The target was Thioredoxin-T from fruit flies of the obscura subgroup, a member of a family known for thiol-disulfide exchange. The binding site took in its active-site motif, a nearby acidic stretch running into a helix, and the loop that follows.

Target sequence: MVHLVQSKEDLDQRVLEAGDKLIVIDFFANWCGPCKIISPKLEELAQQYADSAVVLKVNVDDNEDITIKYNVTSMPTFVFMKNGAVVDIFAGSNSDKLAKSMEKYVTNVCECQLECDQLTDEPGPSEGGSAQSISSIESGTAEAEDAAAADTTNDGAIEAIDQEGVLEN

The starting design was a 79-residue minibinder: SEEEMLEILRKIVREQSPVELIRLKRENPKEYERLMRFAAENEDFIIETMRREGVSSYELHIYEGVIDHLKEAYRKLNQ

The predicted pose of the binder on its target:
Amino acid sequence: MVHLVQSKEDLDQRVLEAGDKLIVIDFFANWCGPCKIISPKLEELAQQYADSAVVLKVNVDDNEDITIKYNVTSMPTFVFMKNGAVVDIFAGSNSDKLAKSMEKYVTNVCECQLECDQLTDEPGPSEGGSAQSISSIESGTAEAEDAAAADTTNDGAIEAIDQEGVLEN
Amino acid sequence: SEEEMLEILRKIVREQSPVELIRLKRENPKEYERLMRFAAENEDFIIETMRREGVSSYELHIYEGVIDHLKEAYRKLNQ
């Protein structure tokens, strides 16, 4: 069940009531086409994880103070929270990433262990760094190269295919 | 001016950023009202102008959504 947040106070109450459940906040607007496209997937996931996650939607036009607080510069934006703390934020309407993120964070597998980051297949070669402890560096700069390539191929379509799709009107 | 309103719309559509729209509304409410009125009164002009500039069909749909939002906001403001 996806709850439409009515105010900052409503959001704060829902965060408090969630306890140790995962909180997923979807920032959206009625004028945001991609937000509408991903909405059915979010509702499906909310039902799937109803016992372990609280899914909230924030209409940015009705909740400007919340929108500014989270500095929502693109839509849709999904904020993942556990125990009153943000554990992840990302933007975009990628339904697979949304589903994987919900599965990842509802399991409680990684919330308290630093080694959980090392168990993911991210380009953080913490294992390969059997000596290094540079976790303070935005490892994001290094992994972007590998992750970008994988994401491109996983879209399935190579960009050259669009050349074939040239249709005359 | 129409060029100013068009540039504001281009930025909103390009970024899809609610923070930019909220800042405009709060920091310059008269300009925000002009944008709403511009969208409400000039939708066909805006869409045709963007089409002539070569904006993709996908982006045109985004423009249409933003314009519809601004038109509805303008209508509510005048109630």
């Amino acid at each position: 069940m996806v709850h439409l947040v009515q105010s900052k106070e409503d959001l704060d109450q829902r965060v408090l009531e969630a306890g140790d459940k995962l909180i997923v906040i979807d920032f959206f607007a009625n004028w945001c086409g991609p937000c509408k496209i991903i909405s059915p997937k979010l509702e499906e996931l909310a039902q799937q994880y109803a016992d372990s996650a609280v899914v909230l939607k924030v209409n940015v036009d009705d909740n400007e103070d919340i929108t500014i607080k989270y500095n929502v510069t693109s839509m849709p934006t999904f904020v993942f929270m556990k125990n009153g703390a943000v554990v992840d934020i990302f933007a975009g309407s990628n339904s697979d990433k949304l589903a994987k993120s919900m599965e990842k964070y509802v399991t409680n597998v990684c919330e308290c262990q630093l080694e959980c980051d090392q168990l993911t297949d991210e380009p953080g070669p913490s294992e390969g760094g059997s000596a290094q402890s540079i976790s303070s560096i935005e490892s994001g700069t290094a992994e972007a190269e590998d992750a970008a390539a994988a994401d491109t191929t996983n879209d399935g379509a190579i960009e050259a295919i669009d050349q074939e799709g040239v249709l005359e009107n | 001016s129409e060029e100013e309103m068009l540039e504001i719309l281009r930025k909103i559509v390009r970024e899809q950023s609610p923070v930019e729209l909220i800042r405009l509304k709060r920091e310059n409410p008269k300009e925000y009202e002009r944008l709403m009125r511009f969208a409400a009164e000039n939708e066909d002009f805006i869409i045709e102008t963007m089409r002539r500039e070569g904006v993709s069909s996908y982006e045109l749909h985004i423009y249409e959504g933003v314009i519809d939002h601004l038109k509805e906001a303008y209508r509510k403001l005048n109630q």

Every structure and binding effect described here was computed, and none was measured. Each round was compared with the parent, the best design up to that point.

Round 1 made P18A in a binder loop, where the proline lay against target Val60, Thr67, Val72 and Met75. The variant came out behind in the prediction. It could not be placed reliably on the target, perhaps because this early interface needed proline's rigidity.

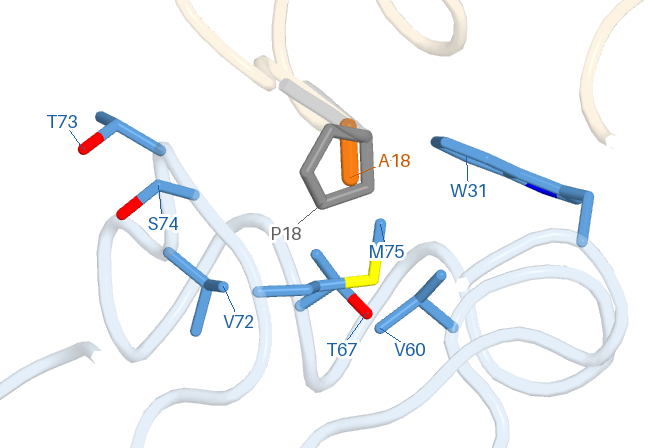
P18A near target Val60, Thr67, Val72 and Met75, with the old side chain gray, the new one orange and target residues blue. Only one of the repeated predictions is pictured each time, with dashes for its possible hydrogen bonds; the text follows the consensus of the predictions, so the two can differ.

Round 2 tried V66F in the binder's fourth helix, where valine touched target Trp31. Predicted affinity was higher, and the mutation was kept. Phenylalanine probably offered the indole a broader nonpolar face, and binder Tyr58 now met target Pro34.

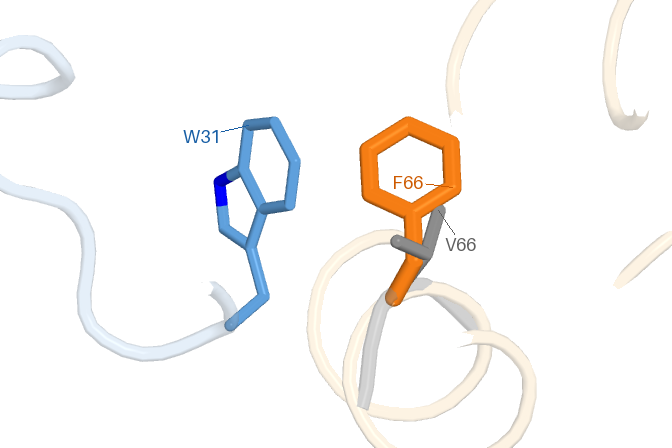
V66F beside target Trp31.

Round 3 changed that same partner of Trp31 with F66H. By the model, this design was far less likely to bind. No dependable pose emerged, suggesting that a smaller, polar ring could not replace phenylalanine.

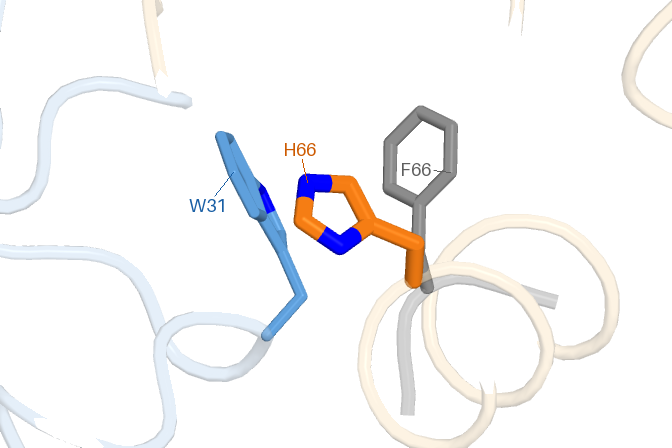
F66H beside target Trp31.

Round 4 brought I62M+H69L to the same helix. Ile62 had only grazed target Trp31 and Pro34, while His69 rested on Trp31 and Asp61. The pair came out ahead in the prediction and was carried forward. Met62 settled on target Gly33, and Leu69 retained only Asp61. Binder Gln16 also reached Trp31, and Tyr58 reached Gly33. The fit around the motif may have tightened, but neither mutation could be credited alone.

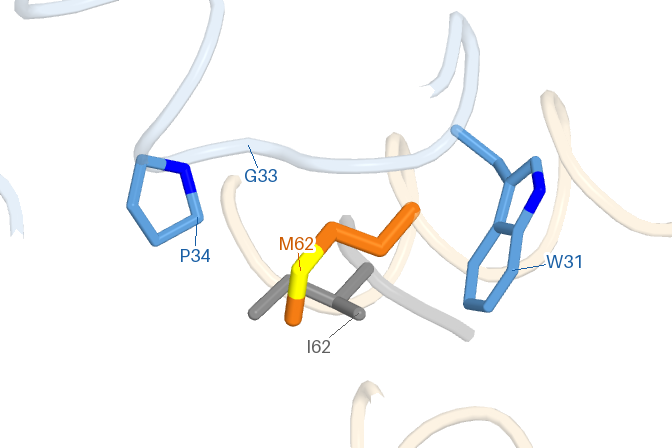
I62M near target Trp31, Gly33 and Pro34.

In round 5, A73R replaced a fourth-helix alanine with no lasting target contact. The model made this variant more likely to bind, so it became the parent. Arginine hydrogen-bonded to the backbone of target Asp61, and binder Lys25 packed against Glu64, although Pro18 left target Thr73 and Ser74. A long, positive side chain plausibly suited this acidic patch.

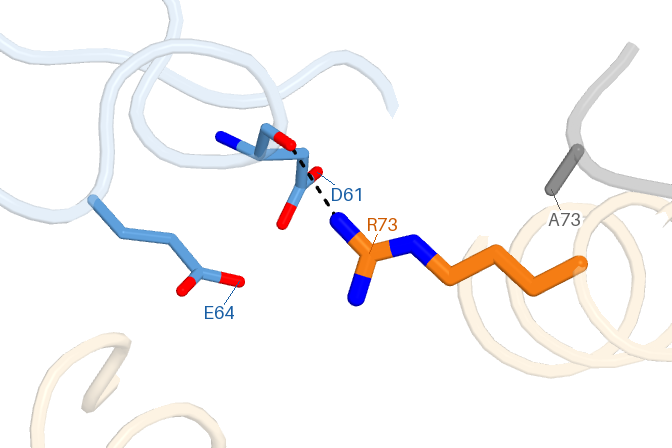
A73R near target Asp61 and Glu64.

Round 6 combined I22N+Y58T. Ile22, in the second helix, lay on target Glu64, Thr67 and Ile68, and Tyr58 covered Gly33 and Ile37. Predicted affinity was much lower. Asn22 merely brushed Glu64, Thr58 had no steady partner, and the binder loop lost target Asn71 and Val72. A new salt bridge from binder Arg73 to Asp61 evidently could not offset the lost packing, though each mutation's share was unclear.

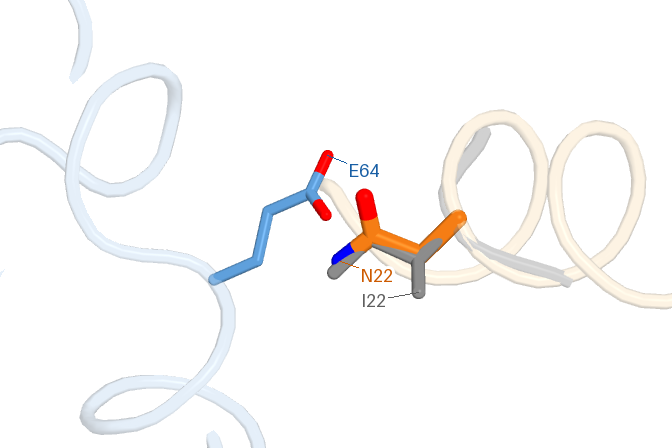
I22N beside target Glu64.

Round 7 used F66Y to add a hydroxyl to the ring lying on target Trp31. It came out far behind in the prediction. Tyrosine still touched Trp31, but binder Gln16 lost its packing on target Cys32 and its backbone hydrogen bond with Met75. As with histidine, polarity seemed unwelcome here.

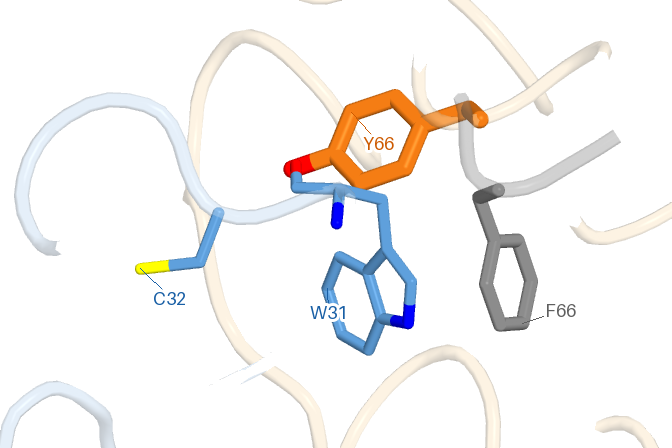
F66Y near target Trp31 and Cys32.

Round 8 made I22W at the binder's contact with target Glu64, Thr67 and Ile68. The result was much less likely to bind, by the model. Tryptophan held the same partners, but binder Pro18 lost target Thr67 and Val72, and Val19 lost Asn71. The bulky ring may have levered the neighboring loop away.

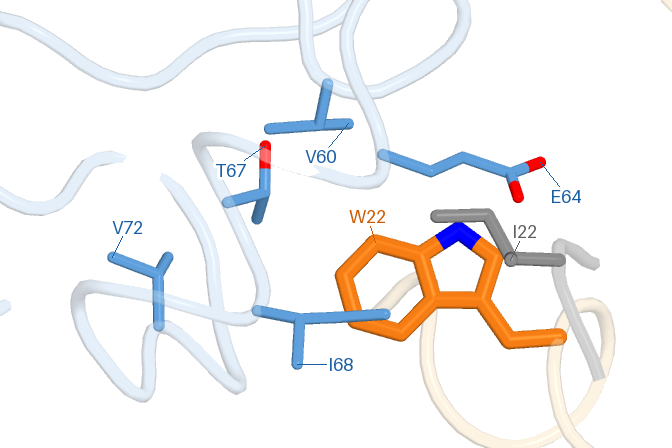
I22W among target Glu64, Thr67, Ile68 and Val72.

In round 9, H61Y replaced a fourth-helix histidine that only skimmed target Lys36. Predicted affinity was lower. Tyrosine both packed against Lys36 and hydrogen-bonded to it, so the contacts did not explain the decline.

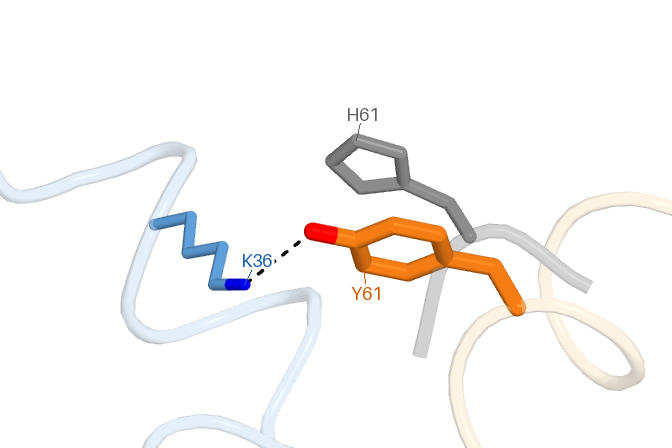
H61Y beside target Lys36.

Round 10 applied P18A to the current parent, whose proline still touched target Val60, Thr67, Val72 and Met75. The variant came out ahead in the prediction and was retained. Alanine packed on Val60, Val72, Thr73 and Met75 and formed a backbone hydrogen bond with Thr73, while binder Ser17 lost its bond to Thr73 and Val19 left Asn71 and Val72. Unlike proline, alanine has a backbone NH to donate. Perhaps the mutations gained since round 1 now held the binder well enough for that to outweigh the lost rigidity.

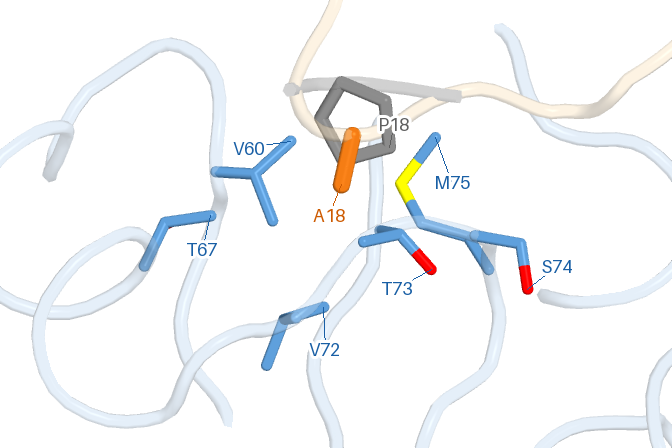
P18A near target Val60, Val72, Thr73 and Met75.

Round 11 reversed a charge with E72R, at a fourth-helix position without a steady target partner. Predicted affinity was essentially unchanged. Arginine found no partner either, which probably explained the indifference.

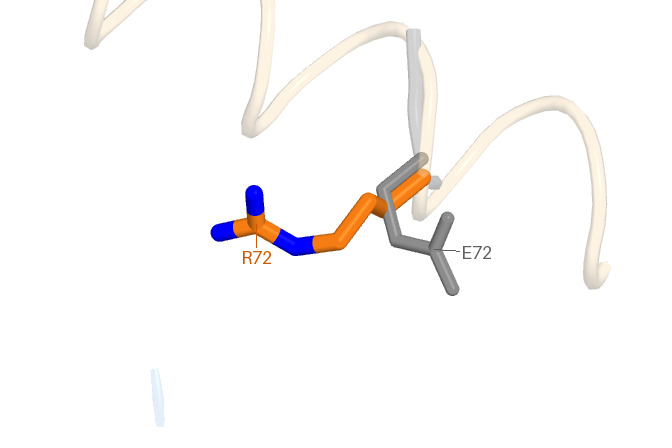
E72R, with no target residue close enough to show.

Round 12 paired L9I+V19R. Leu9, in the first helix, made no lasting target contact, and Val19 touched target Thr73. The design came out about level with the parent in the prediction. Ile9 stayed off the target, Arg19 hydrogen-bonded to Asn71 and the Val72 backbone, and binder Ala18 gained Ser74. The new bonds may only have replaced bonds to water.

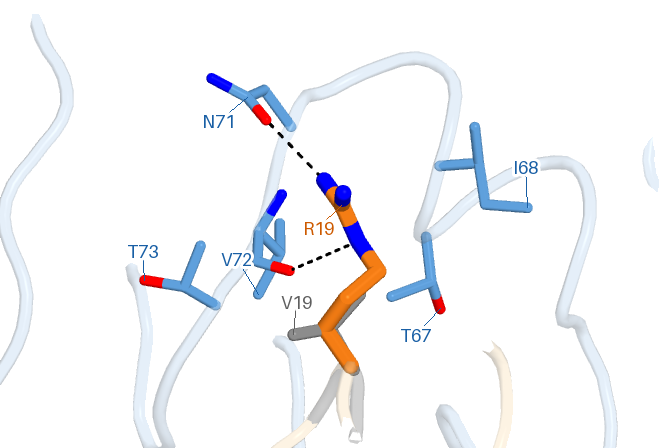
V19R near target Asn71, Val72 and Thr73.

Round 13 made K25D in the second helix, where lysine formed a salt bridge with target Glu64. By the model, the variant was less likely to bind. Aspartate made no steady contact, as expected of a short, negative side chain facing a glutamate.

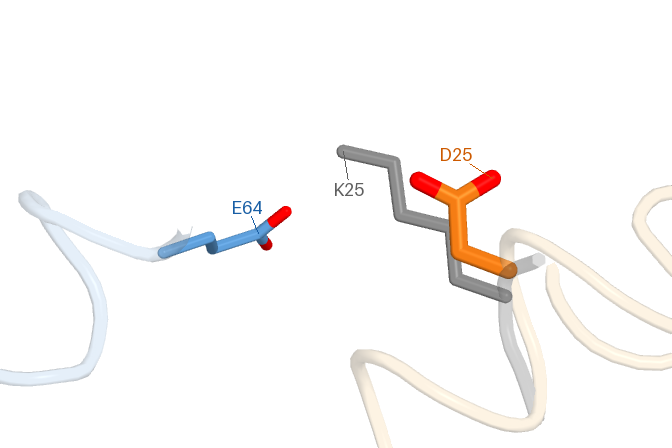
K25D beside target Glu64.

Round 14 tested L9I alone, at the first-helix position lacking a target partner. Predicted affinity stayed about the same. Isoleucine also stayed clear of the target, which suggested that V19R had been roughly neutral in round 12 too.

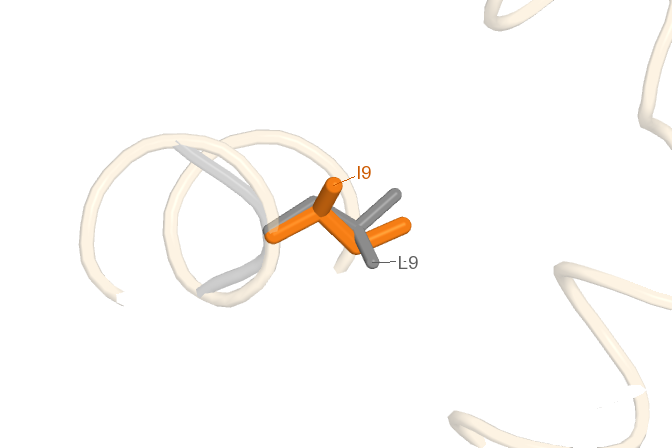
L9I, with no target residue close enough to show.

In round 15, A18I enlarged the loop residue nestled against target Val60, Val72, Thr73 and Met75. It fell far behind in the prediction. No trustworthy pose was found, and the branched side chain was probably too large for the space.

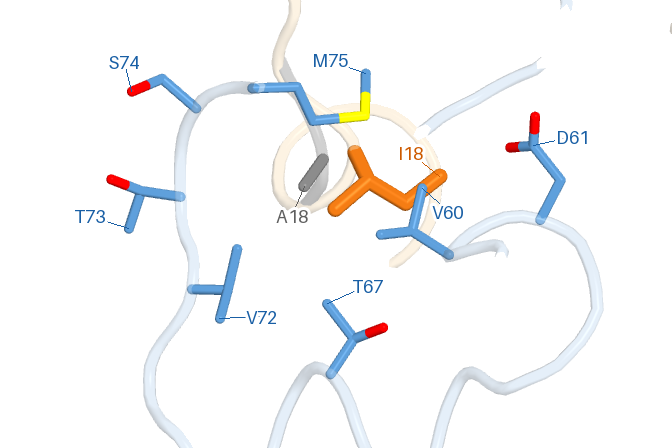
A18I among target Val60, Val72, Thr73 and Met75.

Round 16 joined V19R+H61G. Val19 lay on target Thr73, while His61 had no steady contact in this parent. Predicted affinity was lower. Arg19 packed on Thr73 and formed a backbone hydrogen bond with it, but binder Ala18 lost Val72 and Thr73. Binder Leu69 gained target Trp31, and Arg73 formed a salt bridge with Asp62. Gly61 touched nothing steadily, but it may have loosened its helix, although it was never tested alone.

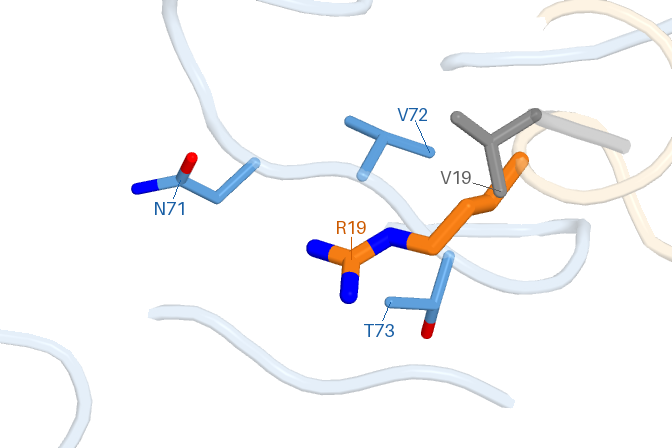
V19R beside target Asn71, Val72 and Thr73.

Round 17 introduced S57R, at a fourth-helix serine with no lasting target contact. By the model, it was about as likely to bind as the parent. The arginine likewise had no stable partner.

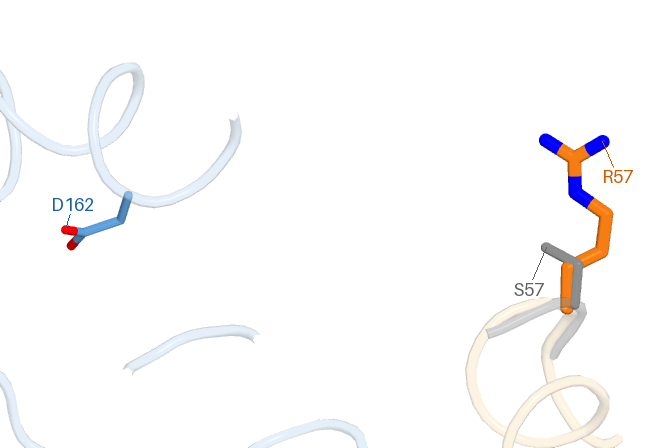
S57R with target Asp162.

Round 18 made R73H, replacing the arginine bonded to the backbone of target Asp61. Predicted affinity was much lower. Histidine, shorter and mostly uncharged, apparently could not reach across. Binder Ala18 also lost target Val72 and Thr73, and new hydrogen bonds from Gln16 to Gly33 and Val19 to Thr73 did not compensate.

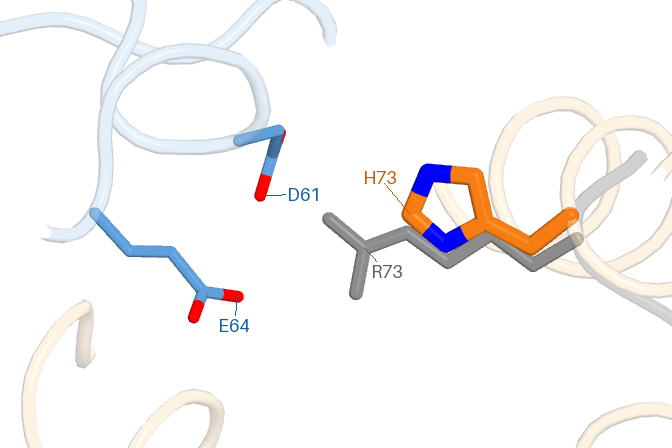
R73H near target Asp61 and Glu64.

The best design came from round 10 and carried P18A+I62M+V66F+H69L+A73R. It came out far ahead of the start in the prediction, with a confidently modelled interface.

Its sequence: SEEEMLEILRKIVREQSAVELIRLKRENPKEYERLMRFAAENEDFIIETMRREGVSSYELHMYEGFIDLLKERYRKLNQ

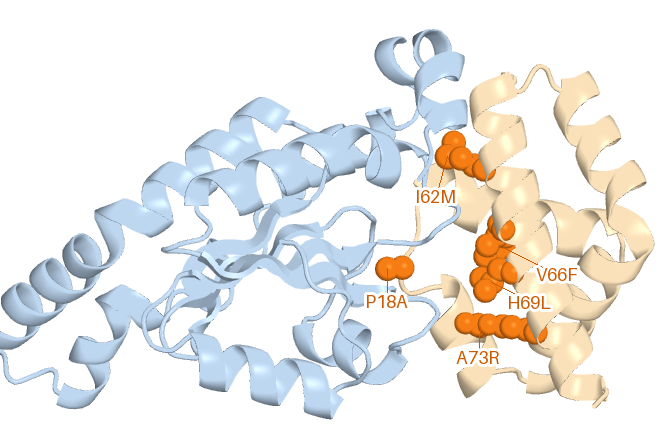
The final complex, with the target pale blue, the binder pale orange and side chains that differ from the start as orange spheres.

The predictions favored nonpolar cover for the target's active-site motif. Binder Phe66, joined by Ile12, lay on Trp31, and the polar rings histidine and tyrosine were poor substitutes for it. Binder Tyr58 and Met62 covered Gly33, with Tyr58 also reaching Ile37.

On the acidic patch, the predictions favored long, positive binder side chains: Lys25 and Arg26 for target Glu64, and Arg73 for the backbone of Asp61, the residue on which Leu69 packed. An acid at 25 or a histidine at 73 was disfavored, while arginines added away from the contacts brought nothing. Binder position 22 suited a medium-sized hydrophobic residue against target Thr67 and Ile68, with tryptophan one to avoid.

Along the target loop, the predictions favored backbone pairing, from binder Gln16 to Met75 and from Ala18 to Thr73. Position 18 needed to stay small, and alanine beat proline only after the fourth helix had been improved. Extra contacts alone did not ensure higher predicted affinity, and several losing designs had disturbed this loop's fit.